Scientist: The target is a pentatricopeptide repeat-containing protein from Coptis chinensis: MPKKSVVSWNTMISGLAYNGQGKLGLEMFERMSVDLNDATFVGALACCAHTGMVPKGLELLFFMTEKYKIKPRLEHYGCMVDLLGRTGCVKEALELIKGMPMMPNAAIYGVQFAFACRKYMDI

The starting nanobody, numbered sequentially along its chain, is: QVQLVESGGGLVQPGGSLRLSCVDSRSIISTYINNWYRQAPGKERELVAALFPSGSTSYADSVKGRFTISRDNAKNTVYLQMRDLKPEDTAVYYCNLWSFSRARALPWGQGTQVTVSS

Backbone model:
């Protein structure tokens, strides 16, 4: 039986997010007994994005930076933008994209473009 | 350029209570994550309490059940209610706002001294 390393935990959490089990993924995140790293937060934020849990995503990003002192990377911003986009938090998503310290990837640009199209339609 | 003013500190006996206040003159307090940190002599600044826009809260283990963070949006004020104070709570207490859009804390104020001594 493989021991549960941080890599194993991160793989399971991310897999749960992808397979529509984001709540279980967040429960596993909270039960981790090993040191967290930046990939752990990618998985946890992906769980938030797939479950639409905006308050939890905000909390995770805050703790990532202020408790764990982990600097957000492109992947973390991607998960947060996805979460905000799925839940209709357009202003918050655009503000996050504007404040990113690195170049957005194609997925993030796609969300920004979709919001711009919605503005023009103003329906 | 955020202007946060902490107040309410002082000298108190063990078991006593204090309520710290943090006023934001620019009325942005409700759009950020509100938090309190403290720094004891010779120690690093540590997160004590956080109040999220959702209304949920988080506390350091050392203060759970004794400290309560709250916000009054009409007064642009964040409070830290401290009960059952202990000598190890002695520190300078700082309020802060955490910017979601920049994923970082805003500049720190001067803080307010809390001293718990028998």
């Amino acid at each position: 039986m493989p021991k549960k390393s941080v890599v194993s935990w991160n793989t399971m959490i991310s897999g749960l997010a992808y397979n529509g089990q984001g709540k279980l993924g967040l429960e596993m995140f909270e039960r981790m007994s090993v040191d967290l790293n930046d990939a752990t937060f990618v998985g946890a934020l992906a769980c938030c994005a797939h479950t639409g849990m905006v308050p939890k995503g905000l909390e995770l990003l805050f703790f990532m930076t202020e408790k764990y002192k982990i600097k957000p990377r492109l992947e973390h911003y991607g998960c947060m933008v996805d979460l905000l986009g799925r839940t209709g938090c357009v202003k918050e998503a655009l503000e996050l994209i504007k404040g990113m310290p690195m170049m957005p990837n194609a997925a993030i640009y796609g969300v920004q473009f979709a919001f711009a199209c919605r503005k023009y339609m103003d329906i | 350029q955020v202007q946060l003013v902490e107040s309410g500190g002082g000298l108190v006996q063990p078991g006593g209570s204090l309520r710290l206040s943090c006023v934001d003159s620019r009325s942005i307090i409700s759009t950020y994550i509100n938090n309190w940190y403290r720094q004891a002599p010779g120690k690093e600044r540590e997160l004590v309490a956080a109040l999220f826009p959702s209304g949920s809260t988080s506390y350091a283990d050392s203060v759970k059940g004794r400290f309560t963070i709250s916000r009054d949006n009409a007064k642009n004020t964040v409070y830290l209610q401290m009960r059952d104070l202990k000598p190890e709570d002695t520190a300078v207490y700082y309020c802060n706002l955490w910017s979601f859009s920049r994923a970082r804390a805003l500049p720190w104020g001067q803080g307010t001294q809390v001293t718990v001594s028998s």

Colleague: All structures and binding effects here are computed predictions, so experiments might show something different.

Scientist: Does p.Phe52Tyr + p.Ser101Val push the binder's affinity up or down?

Colleague: Down, by prediction. The binder's Phe52, in CDR2, starts against target Glu59, Phe62 and Phe63, and its CDR3 Ser101 against target Glu95. The variant cannot be placed reliably, so neither substitution can be singled out.

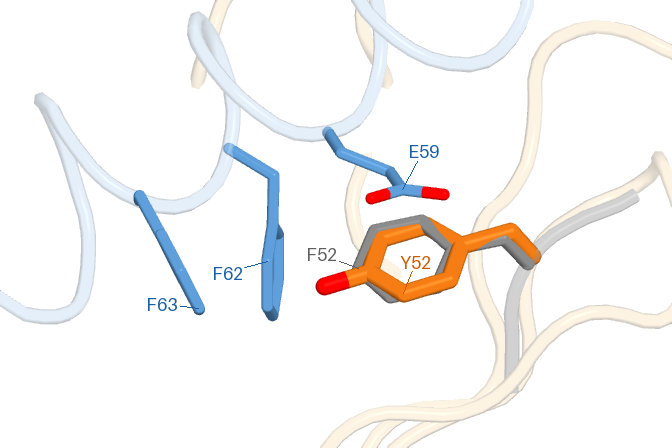
The p.Phe52Tyr site, with the old side chain gray, the new one orange, and target Glu59, Phe62 and Phe63 blue. In every panel, a dashed line is a polar contact in that particular model; the text counts only contacts that most of the models share.

Scientist: Is the binder improved by p.Trp98Arg in CDR3?

Colleague: It appears not; predicted binding worsens. Tryptophan lies across target Leu61, Phe62, Thr65 and Glu66, hydrogen-bonding to the last two. No dependable pose emerges with arginine, whose flexible, charged chain probably replaces that broad ring poorly.

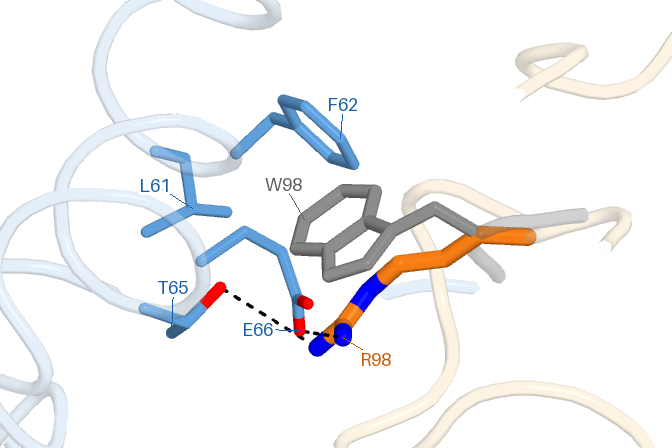
The p.Trp98Arg site with target Leu61, Phe62, Thr65 and Glu66.

Scientist: For p.Phe100Asn, also in CDR3, which way does binding move?

Colleague: No clear change is predicted. Phenylalanine touches target Leu58, Leu61, Met80, Leu84 and Leu96; asparagine keeps only Leu58. Binder Trp98 loses its hydrogen bonds and its contact with target Leu61, which binder Ala103 picks up. The contacts don't explain why these losses cost so little.

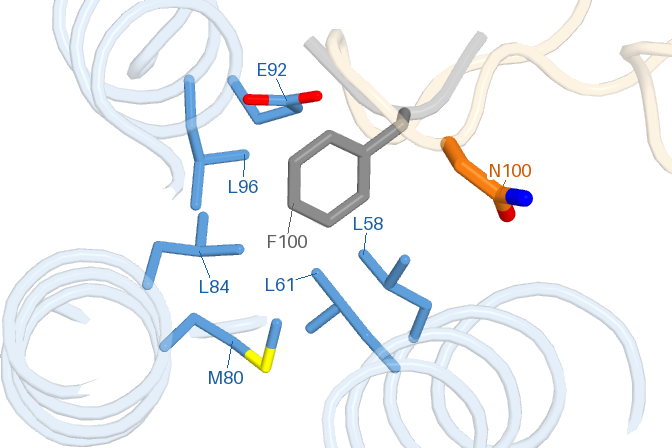
The p.Phe100Asn site with target Leu58, Leu61, Met80, Leu84, Glu92 and Leu96.

Scientist: Does p.Ser58Thr + p.Ser101Leu raise or lower affinity?

Colleague: Neither, the predictions suggest. In CDR2, threonine meets target Phe63 as serine does. Leucine keeps target Glu95 and adds Glu92, though acidic neighbors suit it poorly. Binder Ala103 gains target Leu61, while binder Phe100 loses target Leu96. The starting design remains the incumbent.

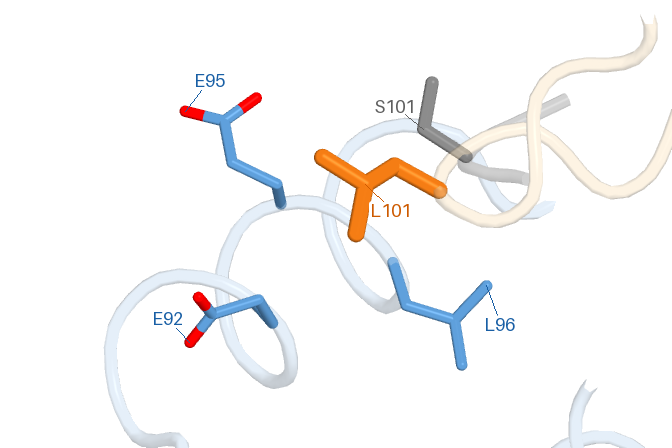
The p.Ser101Leu site with target Glu92, Glu95 and Leu96.

Scientist: Is p.Asn35Trp + p.Ser101Asn an improvement?

Colleague: Apparently not; modelled binding weakens. The incumbent's CDR1 Asn35 touches target Phe62, and its Ser101 target Glu95. Tryptophan may crowd Phe62, but this candidate has two substitutions and no trustworthy pose.

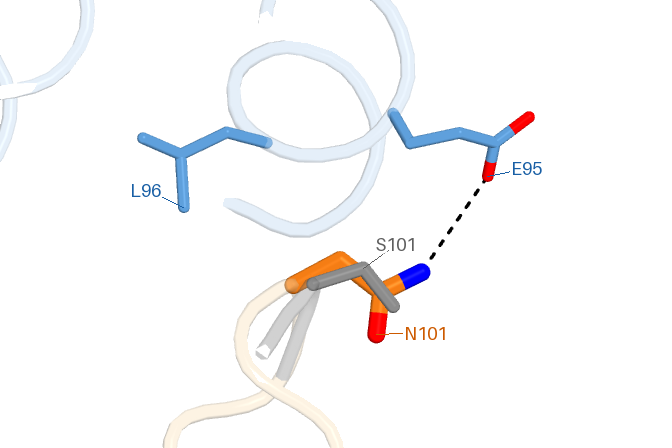
The p.Ser101Asn site with target Glu95 and Leu96.

Scientist: Which direction does binding take with p.Phe52Leu + p.Ser58Leu?

Colleague: Downward: predicted binding deteriorates. Both original residues touch target Phe63, with binder Phe52 also meeting target Glu59 and Phe62. Losing aromatic packing could matter, although the leucines' placement is uncertain.

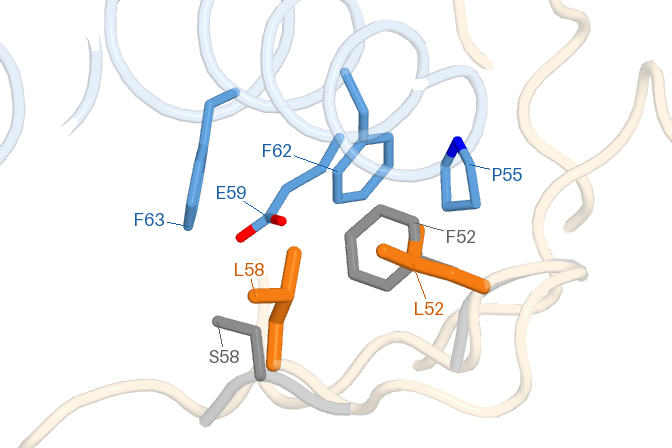
The p.Phe52Leu + p.Ser58Leu sites with target Pro55, Glu59, Phe62 and Phe63.

Scientist: Does p.Ser58Phe send affinity up or down?

Colleague: Up, as computed. Serine reaches only target Phe63, whereas phenylalanine also reaches Lys67. The ring plausibly suits both its aromatic neighbor and the lysine's hydrocarbon stem. This candidate becomes the incumbent.

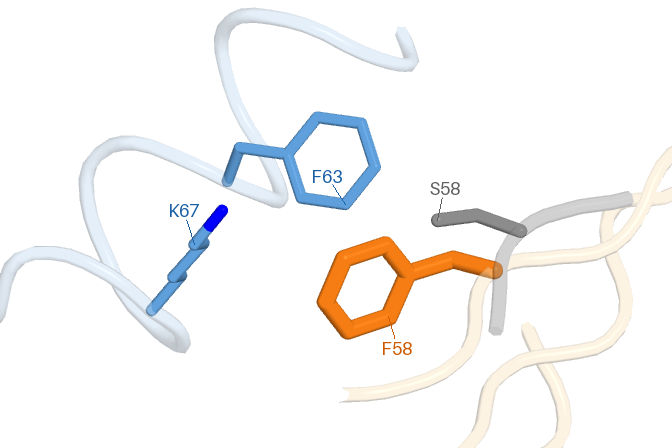
The p.Ser58Phe site with target Phe63 and Lys67.

Scientist: Is that incumbent improved by p.Asn35Asp + p.Phe52His?

Colleague: It appears not; predicted binding is far worse. Binder Asn35 and Phe52 both contact target Phe62. A charge and a more polar ring may be unfavorable beside that hydrophobic residue, but no reliable structure confirms this.

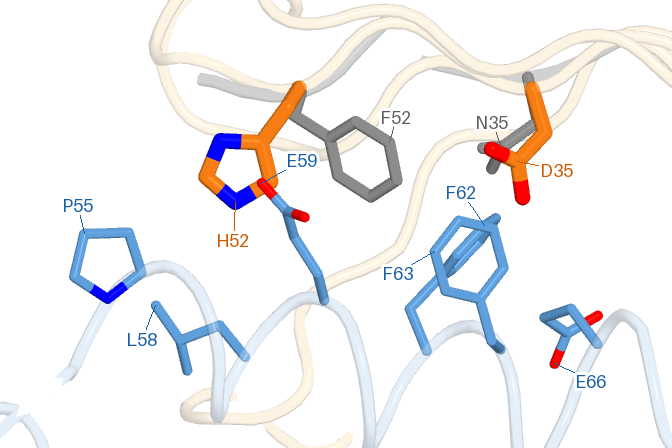
The p.Asn35Asp + p.Phe52His variant laid onto the earlier pose, with target Pro55, Leu58, Glu59, Phe62, Phe63 and Glu66.

Scientist: For p.Thr31Lys in CDR1, what is the direction of any change?

Colleague: Essentially none is predicted. Neither residue holds a steady contact with the target. The modelled pose differs, without evident benefit, and the incumbent stays.

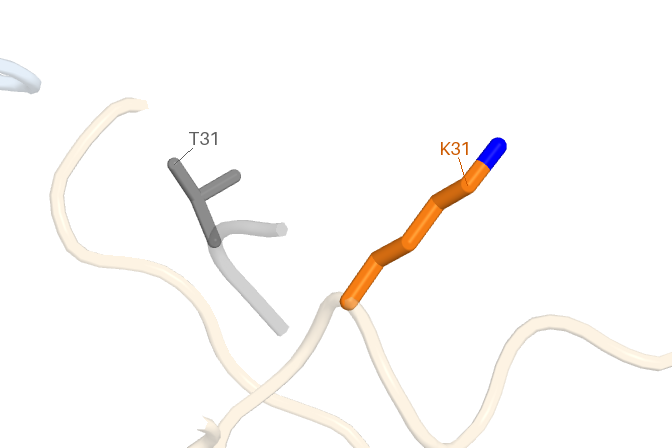
The p.Thr31Lys site, with the old binder laid onto the new pose.

Scientist: Does p.Phe52Tyr alone push affinity up or down?

Colleague: Far down, by prediction. Tyrosine keeps target Glu59 and Phe62 but loses Phe63. Its only addition is a hydroxyl, which suggests the site poorly accommodates extra length or polarity.

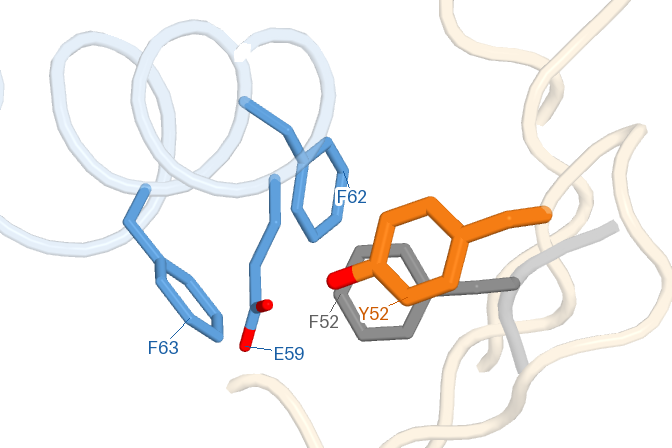
The p.Phe52Tyr site with target Glu59, Phe62 and Phe63.

Scientist: Does p.Ser54Thr + p.Phe100Pro improve the binder?

Colleague: It appears so; predicted binding strengthens. In CDR2, Ser54 only grazes target Glu59, while threonine rests against target Pro55. Binder Phe100 contacts target Leu58, Leu61, Met80, Leu84, Glu92 and Leu96, whereas proline just brushes Leu58 and Leu96. Threonine's methyl may add packing, or proline may stiffen CDR3; their contributions cannot be separated. Both carry forward.

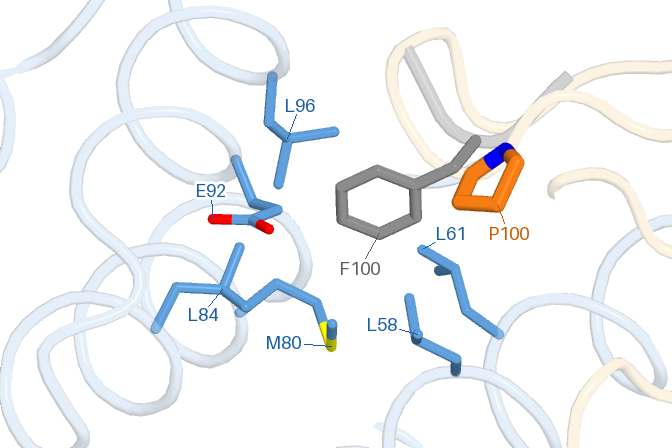
The p.Phe100Pro site with target Leu58, Leu61, Met80, Leu84, Glu92 and Leu96.

Scientist: On this incumbent, which way does p.Phe52Tyr move binding?

Colleague: Downward: modelled binding deteriorates. Again the ring retains target Glu59 and Phe62 and gives up Phe63. Binder Thr54 also leaves target Pro55, and binder Ser56 loses its hydrogen bond to Glu59, suggesting a disturbance across CDR2.

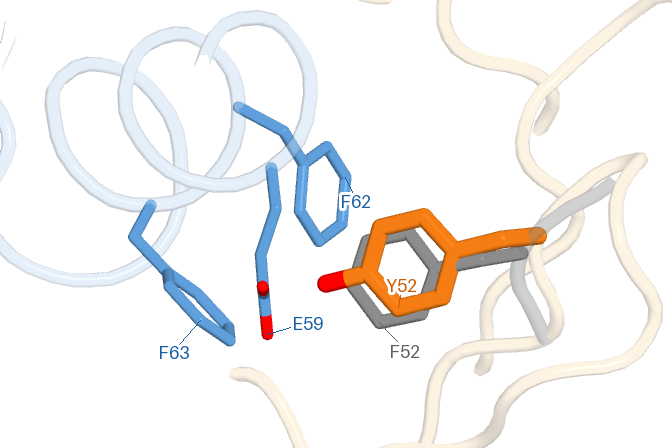
The p.Phe52Tyr site with target Glu59, Phe62 and Phe63.

Scientist: Does affinity rise or fall with p.Asn35Ala?

Colleague: It is predicted to rise. Both residues touch target Phe62, so the gain may come from replacing a polar amide with a small hydrophobic group beside that ring. This candidate becomes the incumbent.

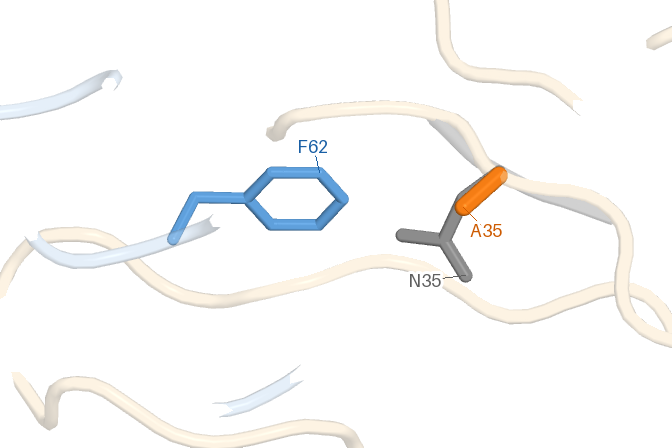
The p.Asn35Ala site with target Phe62.

Scientist: Is the binder better with p.Ser101Ala?

Colleague: It appears not; computed binding hardly changes. Serine skims target Glu95 and Leu96, while alanine settles against Glu95, perhaps too small a contact to matter. Serine stays.

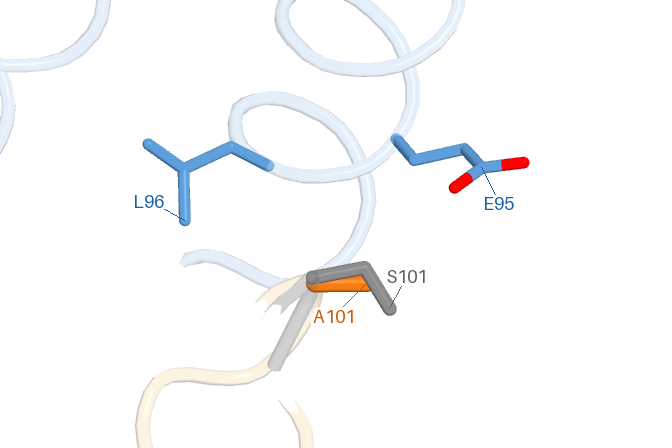
The p.Ser101Ala site with target Glu95 and Leu96.

Scientist: For p.Phe52Val + p.Ser101Tyr, which way does binding go?

Colleague: Steeply downward, the predictions say. Valine keeps target Glu59 but loses Phe62 and Phe63, and binder Ser56 loses its hydrogen bond to Glu59. Tyrosine replaces serine's faint contacts with packing against target Glu92 and Glu95 and a backbone-to-backbone hydrogen bond with Leu96. Binder Pro100 also gains packing against target Leu58. The CDR2 losses probably outweigh these gains.

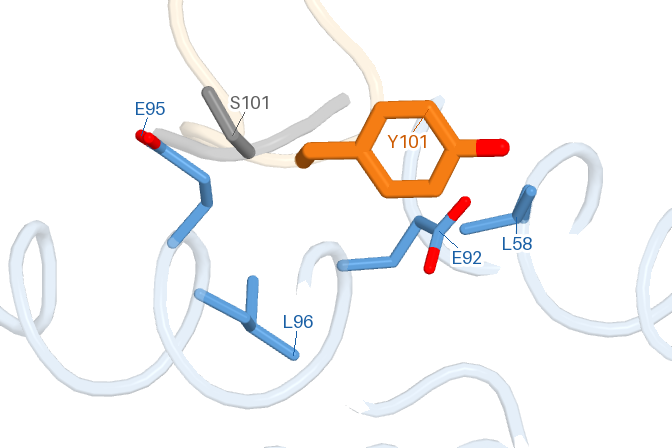
The p.Ser101Tyr site with target Leu58, Glu92, Glu95 and Leu96.

Scientist: Does p.Arg102Leu in CDR3 push affinity up or down?

Colleague: Neither direction, as modelled. Both side chains only graze target Tyr77, which may be why removing the charge matters little. Arginine stays.

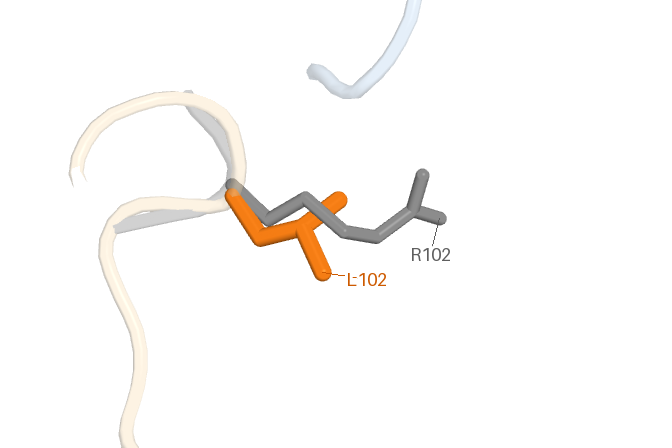
A close-up of p.Arg102Leu.

Scientist: Which design is best overall?

Colleague: The one carrying p.Asn35Ala + p.Ser54Thr + p.Ser58Phe + p.Phe100Pro. It is predicted to bind far better than the start, with moderate confidence in its interface: QVQLVESGGGLVQPGGSLRLSCVDSRSIISTYINAWYRQAPGKERELVAALFPTGSTFYADSVKGRFTISRDNAKNTVYLQMRDLKPEDTAVYYCNLWSPSRARALPWGQGTQVTVSS

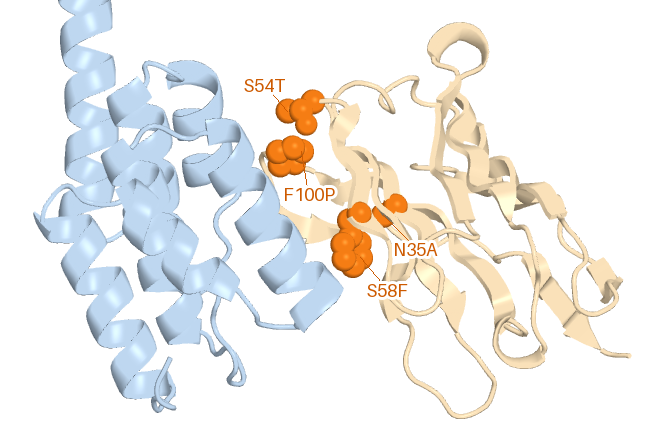
The final complex, with the target pale blue, the binder pale orange and the substituted side chains as orange spheres.

Scientist: What does this target want from a binder?

Colleague: The predictions favor hydrophobic cover over the target's helical Phe62 and Phe63. On the binder, that means phenylalanine at 52 spanning both, phenylalanine at 58 reaching Phe63 and Lys67, and a small, nonpolar alanine at 35, supported by binder Ile33, Leu47 and Ala50. Binder Trp98 adds broad packing and hydrogen bonds to target Thr65 and Glu66, while binder Tyr37 and Ser56 hydrogen-bond to target Glu66 and Glu59, respectively. Binder Thr54 and Pro100 are favored as a pair, and position 100 seems not to need an aromatic ring.

The predictions argue against replacing binder Phe52, even with tyrosine, and against arginine at 98. Bulk or charge at binder position 35 is suspect, though seen only alongside other substitutions. The changes tried at binder positions 31, 101 and 102 show no predicted benefit, even where they add contacts.